Student: The target is a pyridoxamine 5'-phosphate oxidase N-terminal domain-containing protein from Lactobacillaceae.

Target sequence: MAKLLENNTLNELQTQVFNEAMTYVATVDEQGNPQLAPKGSLKVLDDKHLIFIEYSYGHTYENIKANGKVAASAWGLESKKAFRVEGKATLQKDTDFANEYLAGTGRENDVVTIIEIERIYALN

Starting minibinder: SKEKEYIKKAVEAAKEAGKESPVKGAIAMAQVVDDHVALLYENGDKEAIDLLYKDPAEFFRKHFGVDDDFD

Tutor: Every structure and binding effect here is predicted, not measured in an experiment.

Student: The first round is D68L, in a binder loop, where the aspartate hydrogen-bonds to target Q35. What happens?

Tutor: Predicted binding is about unchanged, so the start remains the working design. Leucine trades that bond for contact with target P34, perhaps an even exchange.

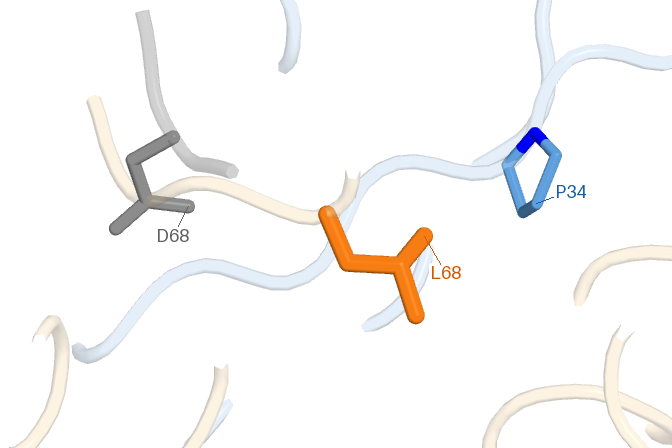
D68L near target P34, with the old binder overlaid on the new pose: old side chain gray, new orange, target blue. These views use one predicted model apiece and draw its polar contacts as dashes; the text follows the consensus of the predictions, so the two can differ.

Student: What about D67P? This loop aspartate only grazes target Q35.

Tutor: It is a far better predicted binder and becomes the working design. Proline also just grazes Q35, but binder V66 now rests against that residue. Proline's rigidity may hold the loop in a useful shape.

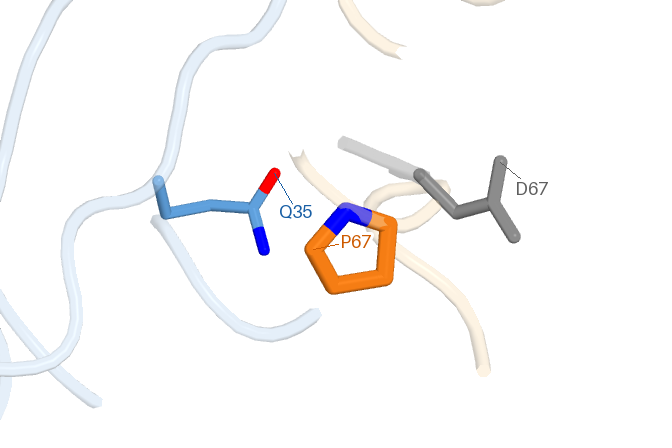
D67P beside target Q35.

Student: And M29E, in helix 2, where methionine lies against target P34 and L36?

Tutor: That is predicted to impair binding severely. Glutamate keeps both contacts and hydrogen-bonds to the target backbone at Q35 and L36, but burying a charge probably costs more than those bonds repay.

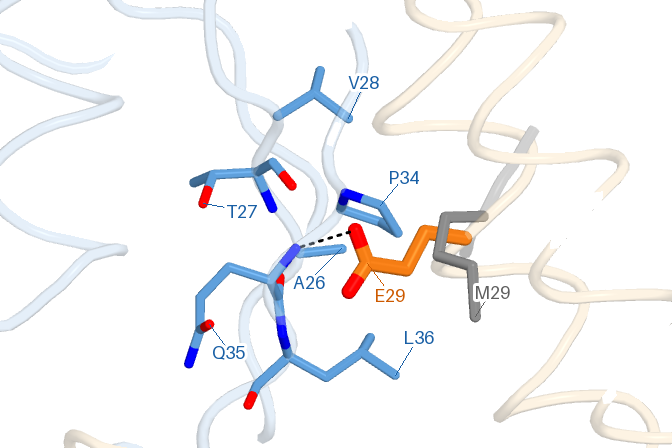
M29E among target A26, P34, Q35 and L36.

Student: V37S changes a helix 2 valine that leans on target W75.

Tutor: It is a far poorer predicted binder, and its position on the target is uncertain. Small, polar serine presumably cannot replace valine's nonpolar contact with the tryptophan.

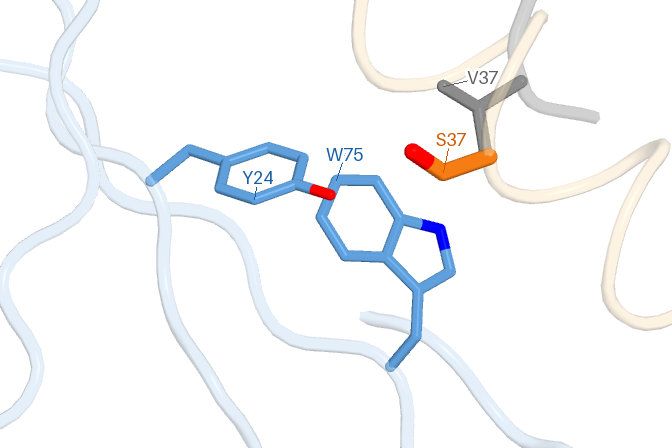
V37S with target Y24 and W75.

Student: In helix 4, F60 touches target Y24, L36 and A37. How does F60W fare?

Tutor: It is predicted to destabilize the complex greatly. Tryptophan meets target Y24, L36 and P38, while binder L52 and Y53 both lose target M22. The larger ring may displace its neighbors.

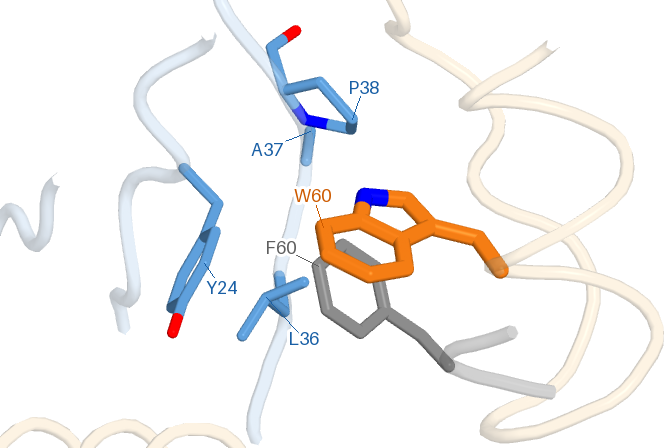
F60W with target Y24, L36, A37 and P38.

Student: What of G18T, where a helix 1 glycine brushes target V28 and G32?

Tutor: The variant is a much poorer predicted binder. Threonine presses on G32, and binder P22 loses target K69. There is probably too little room for a side chain.

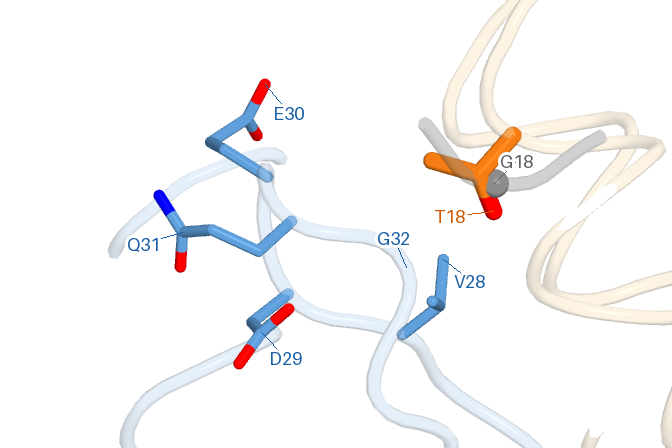
G18T beside target V28 through G32.

Student: D34 in helix 2 hydrogen-bonds to target Y24 and S73, forms a salt bridge with R84 and touches L123. What does D34I do?

Tutor: It is predicted to impair binding drastically, leaving no reliable placement. Isoleucine can supply neither hydrogen bonds nor charge, which likely undoes this polar network.

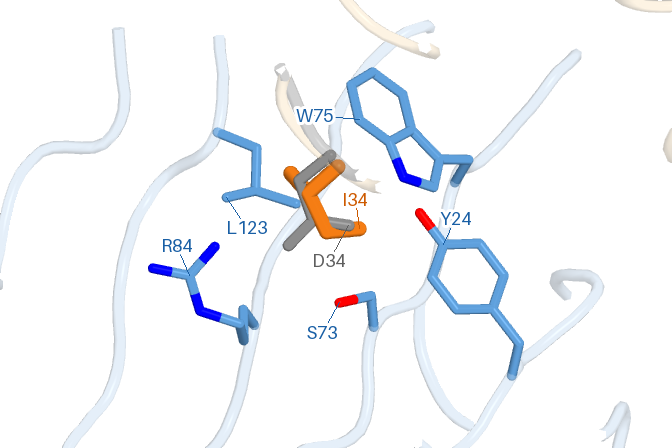
D34I overlaid on the earlier pose, with target Y24, S73, W75, R84 and L123.

Student: Binder A26, also in helix 2, sits against target T27. And A26W?

Tutor: It is a far poorer predicted binder. Tryptophan spreads across target strand residues including V28, V70 and A71, but binder P22 loses target N67 and K69. The bulk may wedge that end of the helix away.

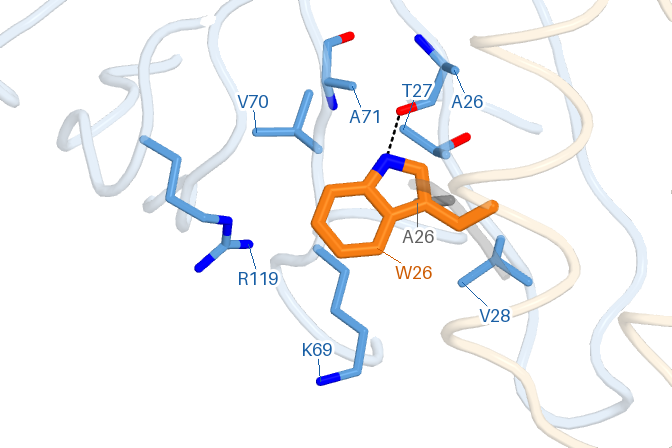
Binder A26W among target A26, T27, V28, K69, V70 and A71.

Student: Back in the loop, D68 now only skims target Q35 and H59. What about D68V?

Tutor: That is predicted to improve binding and joins the working design. Valine lightly touches target Q35, L36 and P38. Elsewhere, binder D34 gains a hydrogen bond to target W75, and the backbone of binder A30 gains one to target Y24. Branched valine may act through loop shape. Leucine's neutral result comes without P67, so the two are not directly comparable.

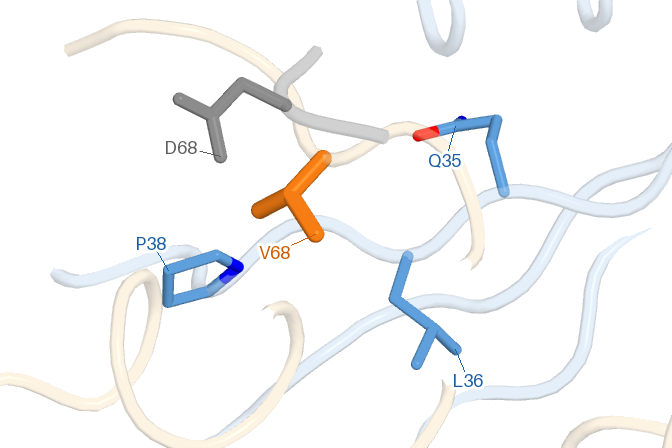
D68V near target Q35, L36 and P38.

Student: A38I replaces a helix 2 alanine that just reaches target W75.

Tutor: Predicted binding stays about level, and the swap is not kept. Isoleucine contacts W75 more fully, perhaps adding little because binder V37 and Y41 already cover it.

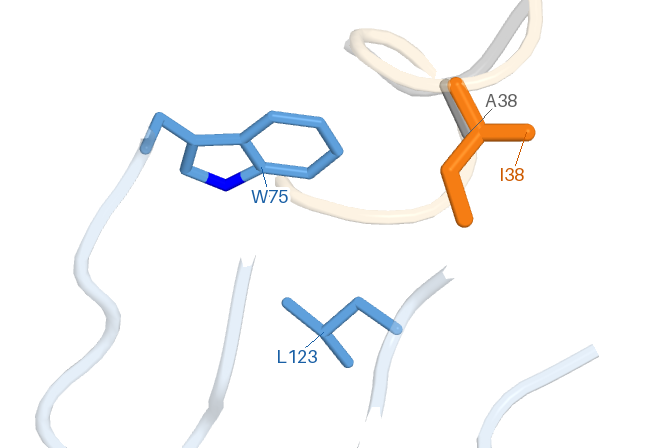
A38I with target W75 and L123.

Student: The binder's terminal D71 lightly touches target P38, Y55 and S56. What follows from D71W?

Tutor: It is predicted to destabilize the complex strongly. Tryptophan settles on P38, while the hydrogen bonds gained with D68V disappear. A bulky tail may shift the binder's seating.

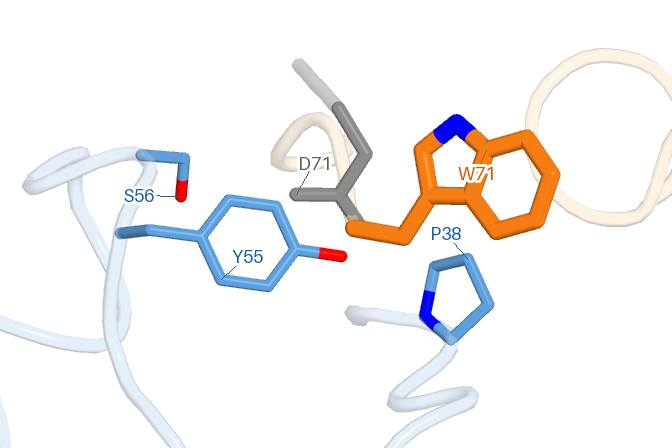
D71W near target P38, Y55 and S56.

Student: And A30D, at the helix 2 alanine whose backbone bonds to target Y24?

Tutor: It is a poorer predicted binder. Aspartate touches target Y24, A26, A71 and R84 and hydrogen-bonds to S73, but binder D34 loses target W75. A second carboxylate probably competes with D34.

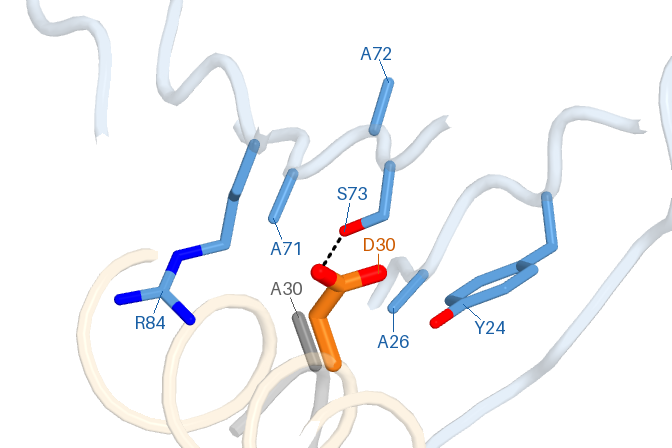
A30D among target Y24, A26, A71, S73 and R84.

Student: Early in helix 2, V23 rests on target K69. How does V23E do?

Tutor: It is predicted to stabilize the complex and enters the working design. Glutamate keeps the K69 contact and forms a salt bridge with target R119, which apparently outweighs repulsion from target E118 nearby.

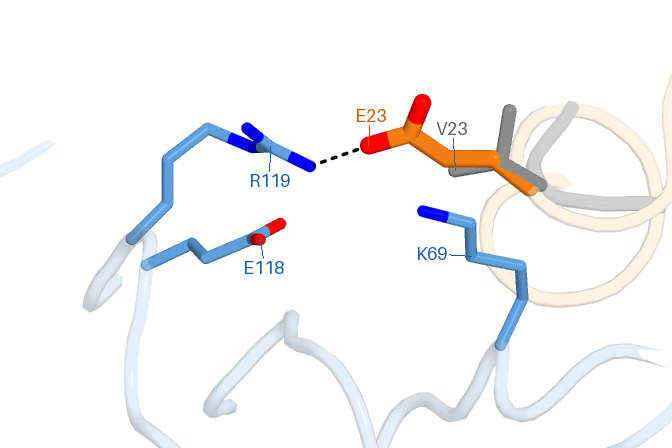
V23E with target K69, E118 and R119.

Student: K15 in helix 1 hydrogen-bonds to target N33 and lies against both N33 and P34. What about K15E?

Tutor: There is little predicted difference, so lysine stays. Glutamate retains only P34, suggesting that the N33 bond is dispensable.

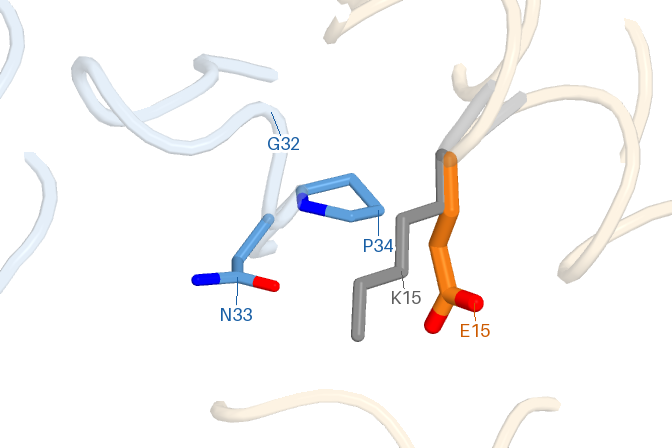
K15E beside target G32, N33 and P34.

Student: G18M returns to the helix 1 glycine, which now brushes target G32.

Tutor: It is predicted to impair binding sharply. Methionine reaches target E30 and G32, but binder K15 loses target P34 and binder M29 loses target L36. As with threonine, crowding is the likely cause.

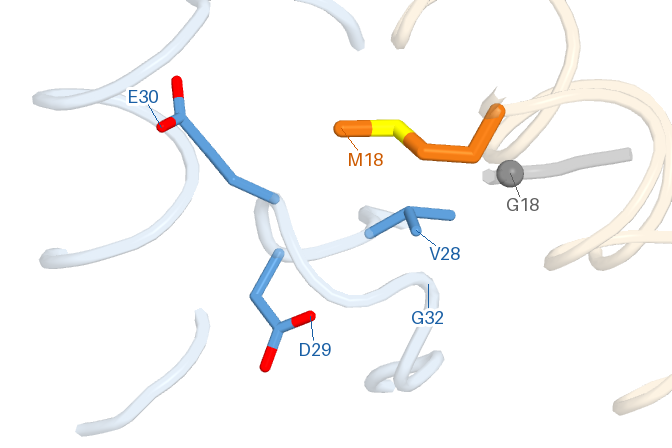
G18M near target V28, D29, E30 and G32.

Student: And D71V, with the terminal aspartate now skimming target P38, K39 and Y55?

Tutor: Predicted binding is essentially the same, and aspartate stays. Valine makes no lasting target contact, so tryptophan's penalty probably reflects its bulk more than the lost charge.

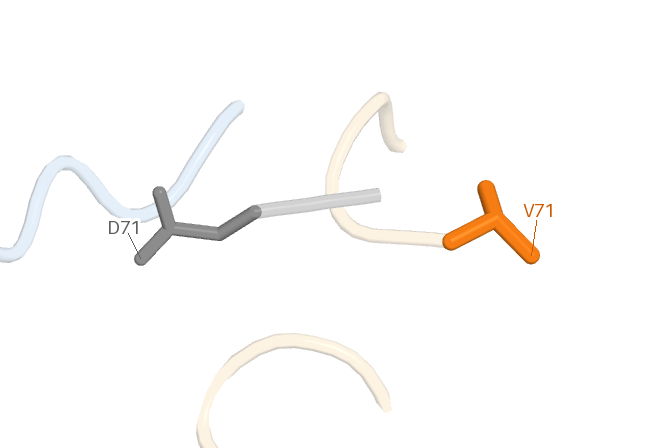
D71V, with the old binder overlaid on the new pose and no target residue close enough to draw.

Student: Which design comes out best overall?

Tutor: The working design carrying D67P, D68V and V23E, a far better predicted binder than the start.

Its sequence: SKEKEYIKKAVEAAKEAGKESPEKGAIAMAQVVDDHVALLYENGDKEAIDLLYKDPAEFFRKHFGVPVDFD

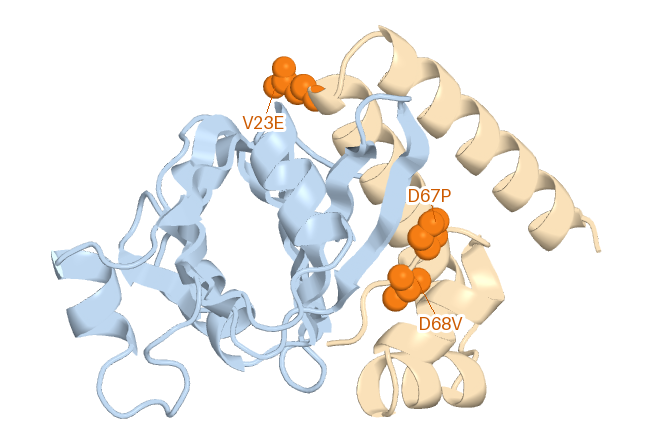
The final complex, with the target pale blue, the binder pale orange and the changed side chains E23, P67 and V68 as orange spheres.

Student: So what does this target want from a binder?

Tutor: The predictions favor a polar anchor with nonpolar contacts beside it. The anchor is binder D34, bonded to target Y24, S73, W75 and R84. Binder M29 supplies an uncharged chain against target P34 and L36, binder V37 a nonpolar one against target W75, and binder F60 a moderately sized ring against target M22, Y24, L36 and P38. Binder Y41, L52, Y53 and D69 also line the interface, though no round tests them.

They also favor proline at binder position 67, valine at 68 and glutamate at 23, within reach of target R119. The swaps tried at binder positions 15 and 38 matter little.

They disfavor side chains at binder G18, negative charge at 29 or 30, tryptophan at 26, 60 or 71, and giving up the polar character of 34 or the nonpolar character of 37. Several much poorer predicted binders gain local contacts, so judge a swap by what the whole interface keeps.